# A minibinder interface on a Halieaceae GNAT acetyltransferase

The target was a GNAT family N-acetyltransferase from Halieaceae, possibly a single domain of the protein. Its site was mostly helical, with a largely nonpolar patch bordered by polar and acidic side chains. The structures and binding effects described here were all inferred by computation, and none was observed experimentally.

Target sequence: MPPPWHGQAMSSRWSAFSRISPASSNPMLSYPQDVLLTDRLFMRKIDQSDLAALYPVHSVDAVNRFLPYETWQSFEDAEKWWQRTSERMDSGTGIQFVIGLRQNGELIGSCTLFAYDEPARRAEVGYVLGQAYWGRKLGGEAVHGLLDFAFSRLALRRIEARVDTRNVASARLLQRLGFSSEGCLRQWQQDCDLQLFGLLREEWP

Starting 71-residue minibinder: MTEKEKFRKEFEEKLAAFLKENPEYKVDEEEVFEKAWEIYKDVGERLGLSESERDSNLVSLAVQLAVKNPR

Structure prediction before any mutation:
Amino acid sequence: MPPPWHGQAMSSRWSAFSRISPASSNPMLSYPQDVLLTDRLFMRKIDQSDLAALYPVHSVDAVNRFLPYETWQSFEDAEKWWQRTSERMDSGTGIQFVIGLRQNGELIGSCTLFAYDEPARRAEVGYVLGQAYWGRKLGGEAVHGLLDFAFSRLALRRIEARVDTRNVASARLLQRLGFSSEGCLRQWQQDCDLQLFGLLREEWP
Amino acid sequence: MTEKEKFRKEFEEKLAAFLKENPEYKVDEEEVFEKAWEIYKDVGERLGLSESERDSNLVSLAVQLAVKNPR
């Protein structure tokens, strides 16, 4: 079985003791100047023009099954999603990246840190990949890169994830990344329970 | 070549790929082409894309929308 992270060359980017200026001097989440890189992926700040590339990701029912928004059936749906995403970015409570393949530049999904609580230095993580890219360990690779950024460059203390209890694949991915299960949020939505996962900075190598 | 002629070339490729993955759709190719061209121009403008910035992702989106909403 391949390692959950695939990141032999990436280990040199993970210094926990680098002299990175902590985000404590910046009350908002900030983006890196450069793209984030992993073995196979790049992640950069989303732009509105990326909606065309993201459309095939979000227009598939299977992809949206456990997400808090409906499958996109029109470009207006993409624009509504963009409006909500932009509002989080503008308020400084969210960062949205697109995920692309280094090999050819193709955008295959997006990932985010959101619900930033500045006093606690805590945020929640999310991601989505196009269905064609499932089963290749790319989700774990992307989230690992995002966690490196969150803990090393943003100096966050805790990252959370909330996963529909039926979403076994995401739960397994989070456990492989070192998240601890912290409880079940019963009837969090009308029709689902959520499993709460947490990961602390001191648990991240 | 004109922008519309360049679009038609890629449209044919993207339509074939879409129908391969979605065989339940029956299309009149010329009706779908004209609709997809309208969507391509409209969405390209709404995204603020110059002609040179409009790429295969926009073509694919236009094809998908035109096939699903052929009116």

The patch comprised target Leu51, Ala52, Ala53, Tyr55, Pro56 and Phe75, with Gln48, Ser49, Ser59, Gln73, Glu76 and Glu79 around it. The binder faced it with helices 2 and 3. Each mutant was built from and compared with the working design, the best obtained up to that point. Substitutions always refer to the binder, and target residues are labelled as such.

## The contact face of helices 2 and 3

The first mutant was p.Glu53Lys/p.Asn57Ala. Glu53, in a loop, had no steady target contact, while Asn57 in helix 3 lay against target Ala52 and Ala53. When this pair was put into the binder, predicted affinity fell sharply. The mutant could not be placed reliably on the target, and the original contacts did not explain why.

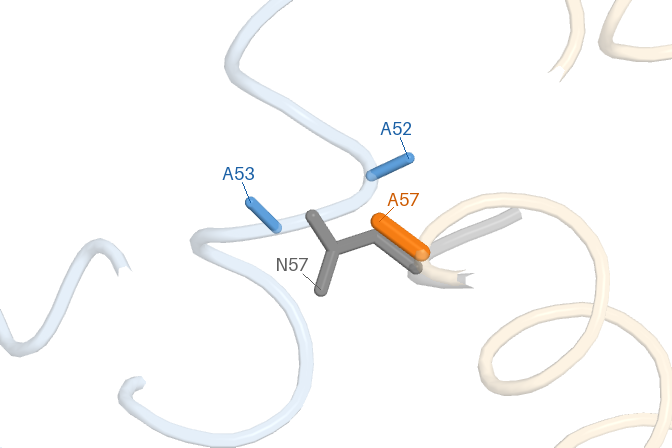
Close-up of p.Asn57Ala beside target Ala52 and Ala53, with the old side chain gray, the new one orange and target residues blue. Each close-up shows one of several predicted models, with close polar atoms joined by dashes; the text follows the consensus of the predictions, so the two can differ.

In p.Arg46Lys/p.Leu61Arg, Arg46 of helix 2 had rested on target Phe75 and formed salt bridges with target Glu76 and Glu79. Leu61 of helix 3 had sat among target Ala52, Tyr55 and Phe75. The expectation from modelling was that the pair greatly weakened binding. No dependable arrangement emerged. Burying a charge at 61 was probably costly, and lysine lacks the flat guanidinium group that suits both rings and carboxylates.

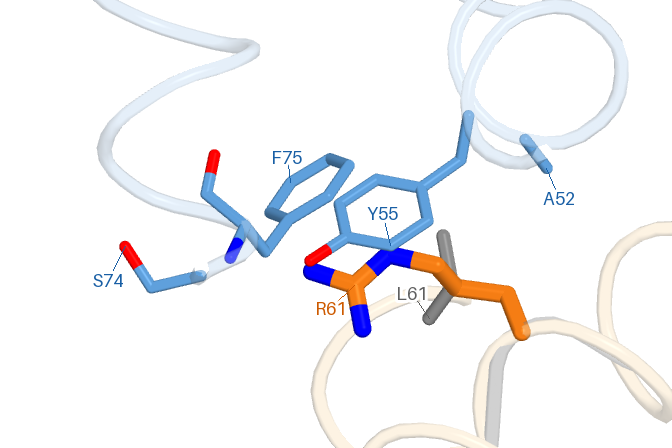
Close-up of p.Leu61Arg, overlaid on the earlier pose, with target Ala52, Tyr55, Ser74 and Phe75.

The mutant p.Arg46Ala/p.Gln64Asn/p.Leu65Phe altered Arg46 and two helix 3 residues that touched target Tyr55, of which Gln64 also hydrogen-bonded to target Ser59. What it produced was much weaker predicted binding, without a credible pose. Alanine could not form the salt bridges, asparagine may have been too short, and phenylalanine may have crowded the target tyrosine.

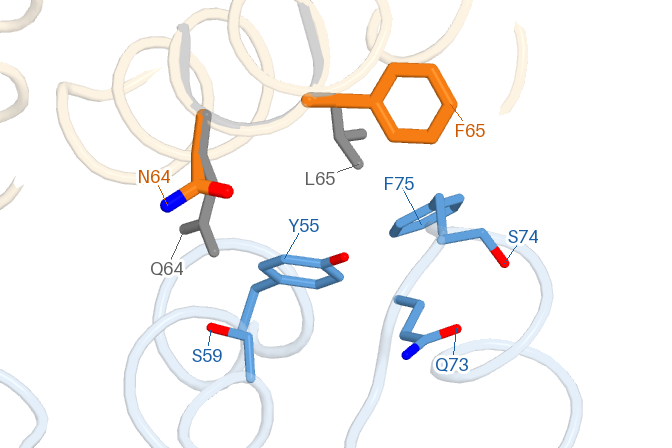
Close-up of p.Gln64Asn and p.Leu65Phe, overlaid on the earlier pose, with target Tyr55, Ser59 and Phe75.

Next came p.Val43Phe/p.Leu47Met/p.Gln64Tyr. In helix 2, Val43 had touched target Phe75, and Leu47 had reached target Gln48, Leu51 and Phe75, while Gln64 had met target Tyr55 and Ser59. With these substitutions in the binder, computed affinity dropped steeply. The placement was uncertain, perhaps because two added rings overfilled the interface.

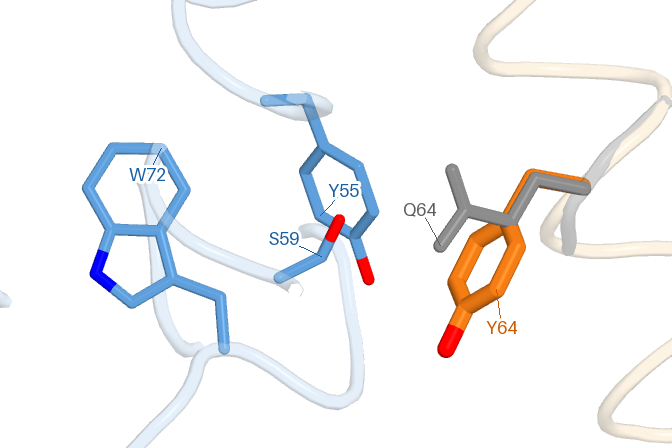
Close-up of p.Gln64Tyr, overlaid on the earlier pose, with target Tyr55, Ser59 and Trp72.

The mutant p.Leu61Ala/p.Leu65Phe replaced both leucines that lay against target Tyr55. The prediction was that this weakened binding severely, and the complex was poorly defined. Alanine probably left a hollow at the centre of the patch, which a larger residue one turn away could not fill.

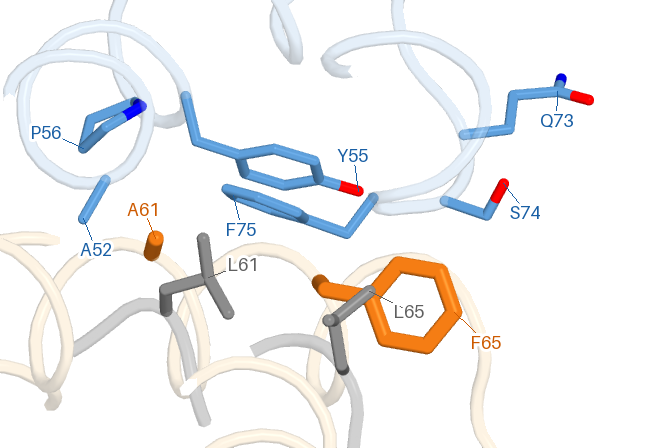
Close-up of p.Leu61Ala and p.Leu65Phe with target Ala52, Tyr55 and Phe75.

In p.Leu47Thr/p.Leu58Phe, Leu47 had spanned target Gln48, Leu51 and Phe75, whereas Leu58 of helix 3 only grazed target Ala52. The result was far weaker modelled binding and no trustworthy pose. The shorter, polar threonine may have covered the patch poorly, or the new ring may have lacked room. The starting sequence remained the working design.

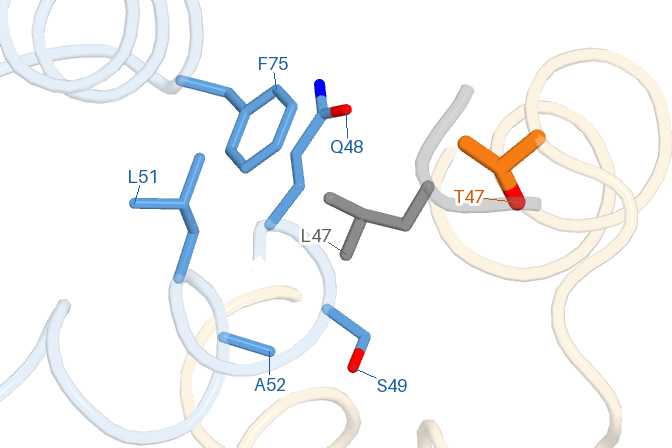
Close-up of p.Leu47Thr, overlaid on the earlier pose, with target Gln48, Leu51 and Phe75.

## Helix 3 along target Tyr55 and Pro56

The mutant p.Asn57Ala/p.Gln64Ile replaced the amide beside target Ala52 and Ala53 and the one that met target Tyr55 and Ser59. When both substitutions were introduced, predicted affinity rose, and this became the working design.

Ala57 kept the contacts of the asparagine. Ile64 gave up the hydrogen bond but lay against target Tyr55 and Pro56. Elsewhere, Leu65 reached target Ser74, and Lys68 hydrogen-bonded to the backbone of target Ser59. Nonpolar side chains plausibly suited this surface better than amides, although neither substitution was tested alone. Since Ala57 had also appeared in the first mutant, its effect seemed to depend on the accompanying change.

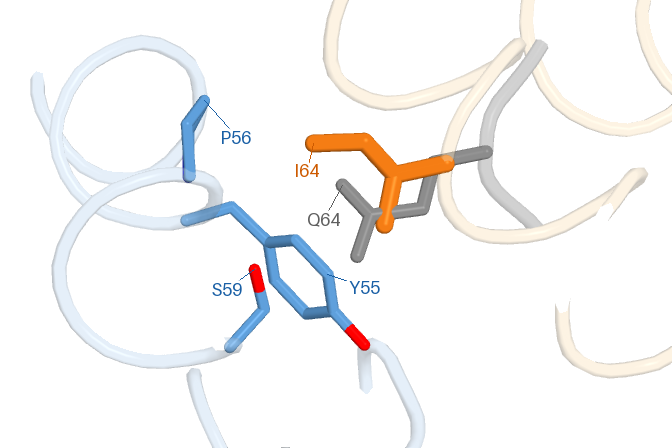
Close-up of p.Gln64Ile with target Tyr55, Pro56 and Ser59.

In p.Asp28Ser/p.Ser60Ala, the loop residue Asp28 had made no lasting target contact, and Ser60 of helix 3 had only brushed target Pro56. Modelling suggested that the pair strengthened binding, and both were carried forward. Neither new residue touched the target consistently, so contacts did not explain the gain. Alanine's preference for helices may have steadied helix 3.

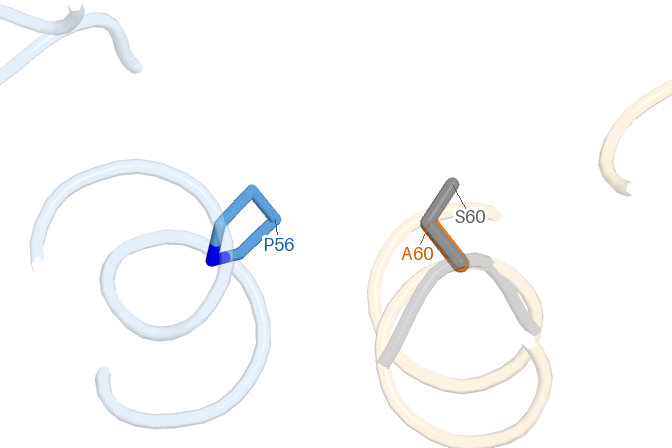
Close-up of p.Ser60Ala near target Pro56.

The mutant p.Lys35Arg/p.Leu65Ile combined Lys35, a helix 2 residue without steady target contact, with Leu65, which touched target Tyr55 and Ser74. What it produced was weaker predicted binding, and it was set aside. Arg35 stayed clear of the target, and Ile65 kept only target Tyr55. Asn69 gained a hydrogen bond to the backbone of target Gln73, while Leu47 lost a contact with target Ser49. These shifts did not identify the responsible substitution.

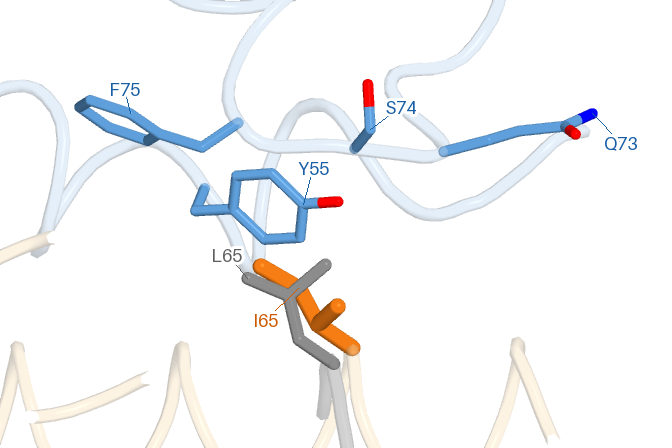
Close-up of p.Leu65Ile with target Tyr55, Gln73, Ser74 and Phe75.

In p.Leu61Met/p.Leu65Phe, Leu61 had joined target Ala52, Tyr55 and Phe75, and Leu65 had adjoined target Tyr55 and Ser74. Putting the pair into the binder greatly lowered computed affinity and left the placement unresolved. Both replacements were nonpolar, which suggested that shape mattered here as well as hydrophobicity.

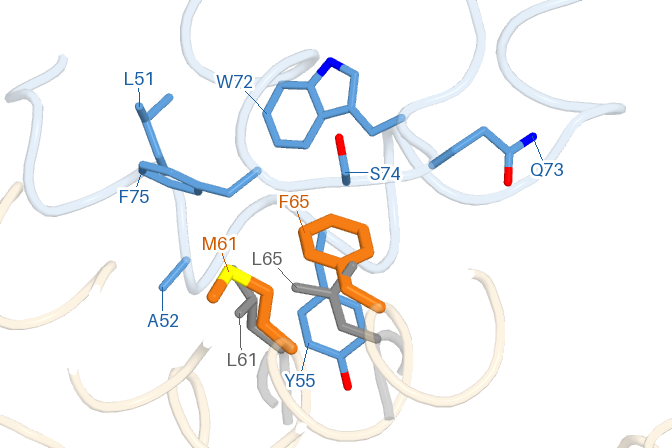
Close-up of p.Leu61Met and p.Leu65Phe with target Ala52, Tyr55, Ser74 and Phe75.

The mutant p.Glu53Lys/p.Leu65Ile changed the non-contacting loop glutamate and the leucine beside target Tyr55 and Ser74. The prediction was that binding stayed about the same, so the working design was retained. Lys53 found no steady partner, and Ile65 again touched only target Tyr55. Isoleucine thus appeared tolerable at 65, and the earlier decline may have involved Arg35.

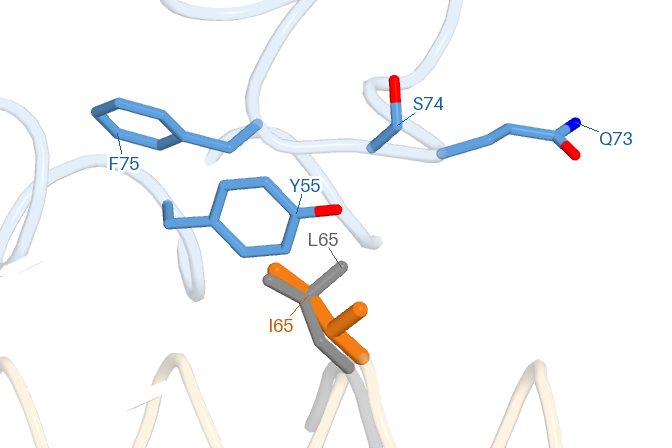
Close-up of p.Leu65Ile with target Tyr55, Gln73, Ser74 and Phe75.

## Around target Phe75 and Ala52

In p.Arg46Leu/p.Ala57Val/p.Leu61His, Arg46 had contacted target Phe75 and, in this working design, formed a salt bridge with target Glu79. Ala57 had faced target Ala52 and Ala53, and Leu61 had occupied the centre of the patch. What followed was much weaker modelled binding, with no reliable pose. The lost charge pair, extra bulk at 57 and a polar ring at 61 were all plausible causes.

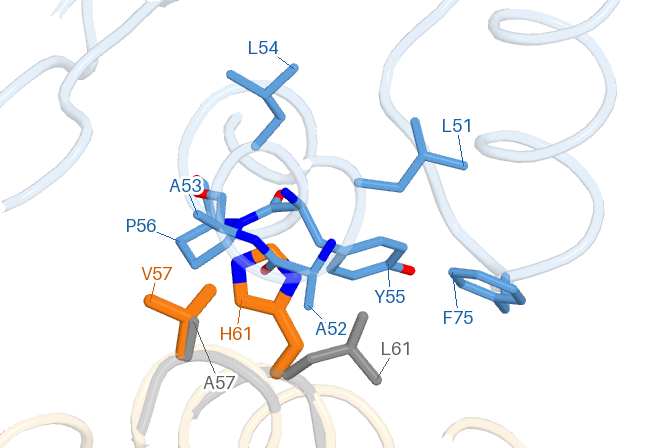
Close-up of p.Ala57Val and p.Leu61His, overlaid on the earlier pose, with target Ala52, Ala53, Tyr55 and Phe75.

The mutant p.Arg46Lys/p.Ala57Leu altered the arginine at target Phe75 and Glu79 and the alanine facing target Ala52 and Ala53. With this pair in place, predicted affinity fell a long way, and the pose was indeterminate. The positive charge was preserved, so either the shape of arginine mattered or leucine held the helices apart.

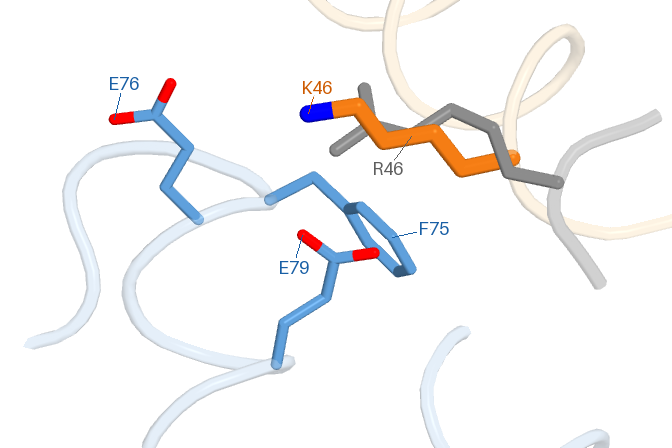
Close-up of p.Arg46Lys with target Phe75, Glu76 and Glu79.

The mutant p.Arg46Pro/p.Ala57Leu/p.Leu61Ile changed those two positions along with the leucine between target Ala52, Tyr55 and Phe75. The computed expectation was greatly weakened binding, and no convincing complex formed. Proline removed the charge and probably distorted helix 2, while the other substitutions may have spoiled the fit of helix 3.

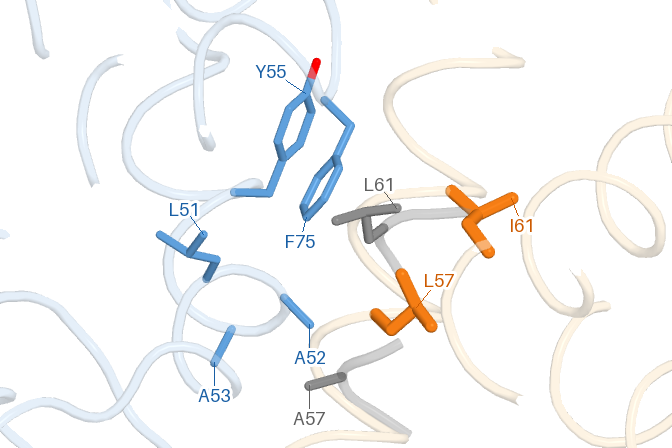
Close-up of p.Ala57Leu and p.Leu61Ile, overlaid on the earlier pose, with target Ala52, Ala53, Tyr55 and Phe75.

In p.Glu10Leu/p.Glu53Lys/p.Leu65Ile, neither Glu10 of helix 1 nor Glu53 had held a target contact, while Leu65 had touched target Tyr55 and Ser74. What these substitutions produced was tighter predicted binding, and all three entered the working design.

Ile65 now met target Tyr55 and Phe75, whereas Leu10 and Lys53 made no steady contact. The same mutant without p.Glu10Leu had been roughly neutral, which pointed to Leu10 as the source of the gain in this background. Its effect was presumably indirect, perhaps through firmer packing within the binder.

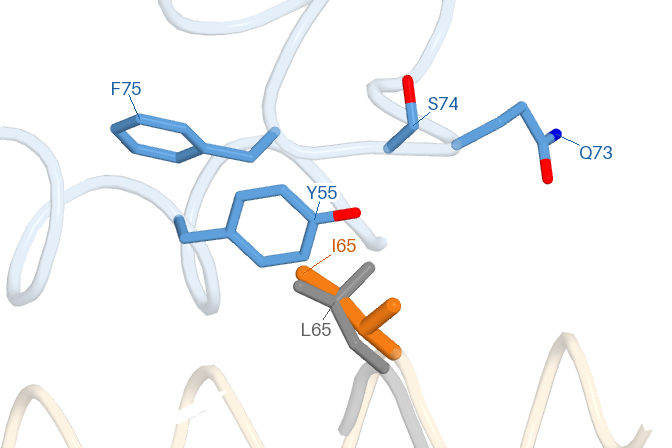
Close-up of p.Leu65Ile with target Tyr55, Gln73, Ser74 and Phe75.

In p.Arg46Val/p.Ala57Tyr/p.Ile65Ala, Arg46 had engaged target Phe75, Glu76 and Glu79, Ala57 had faced target Ala52 and Ala53, and Ile65 had covered target Tyr55 and Phe75. When these were replaced, modelled affinity dropped heavily and the binder could not be positioned with confidence. Valine could form no salt bridges, tyrosine was probably too large, and alanine offered less cover for the target rings.

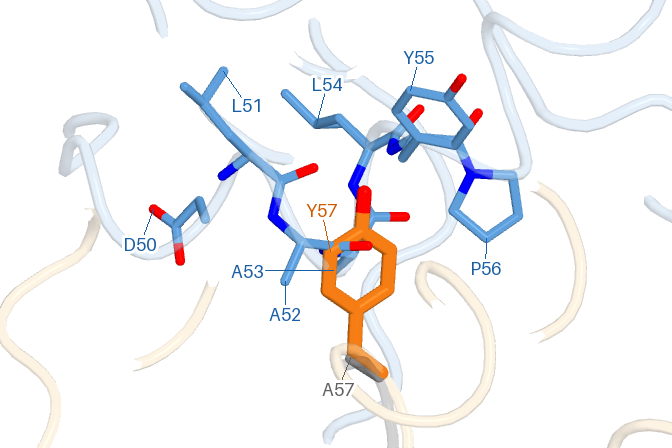
Close-up of p.Ala57Tyr, overlaid on the earlier pose, with target Ala52, Ala53 and Tyr55.

## The assembled interface

The best design carried p.Glu10Leu/p.Asp28Ser/p.Glu53Lys/p.Asn57Ala/p.Ser60Ala/p.Gln64Ile/p.Leu65Ile. It was predicted to bind far better than the starting sequence, with a confidently modelled interface.

Final sequence: MTEKEKFRKLFEEKLAAFLKENPEYKVSEEEVFEKAWEIYKDVGERLGLSESKRDSALVALAVIIAVKNPR

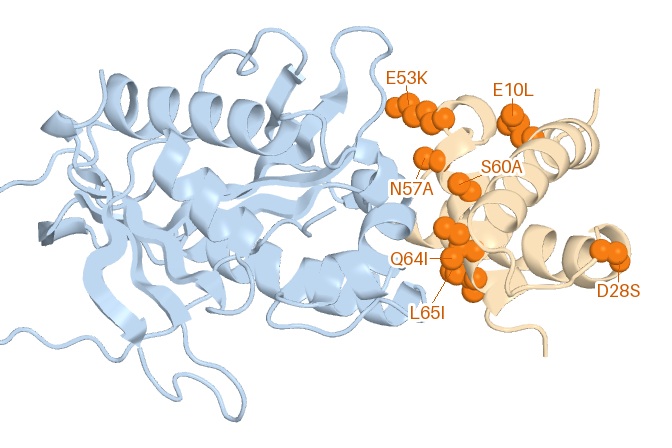
The whole final complex, with the target pale blue, the binder pale orange and the side chains that differ from the start as orange spheres.

The predictions favored aliphatic side chains against the target's two aromatic rings. Binder Val43 and Leu47 met target Phe75, Leu61 and Ile65 each touched both target Tyr55 and Phe75, and Ile64 covered target Tyr55 and Pro56. A small residue at binder position 57 suited target Ala52 and Ala53, with binder Leu58 alongside. At the rim, binder Arg46 paired with target Glu76 and Glu79, while binder Lys68 and Asn69 hydrogen-bonded to the backbone of target Ser59 and Gln73, respectively.

The predictions disfavored every mutant that replaced binder Arg46, Leu47 or Leu61, put anything bulkier in place of Ala57, or added an aromatic ring to the contact face. Those substitutions always came in combination, so their individual costs remained uncertain. Overall, the models favored a close-fitting aliphatic surface with an arginine at the target's acidic edge.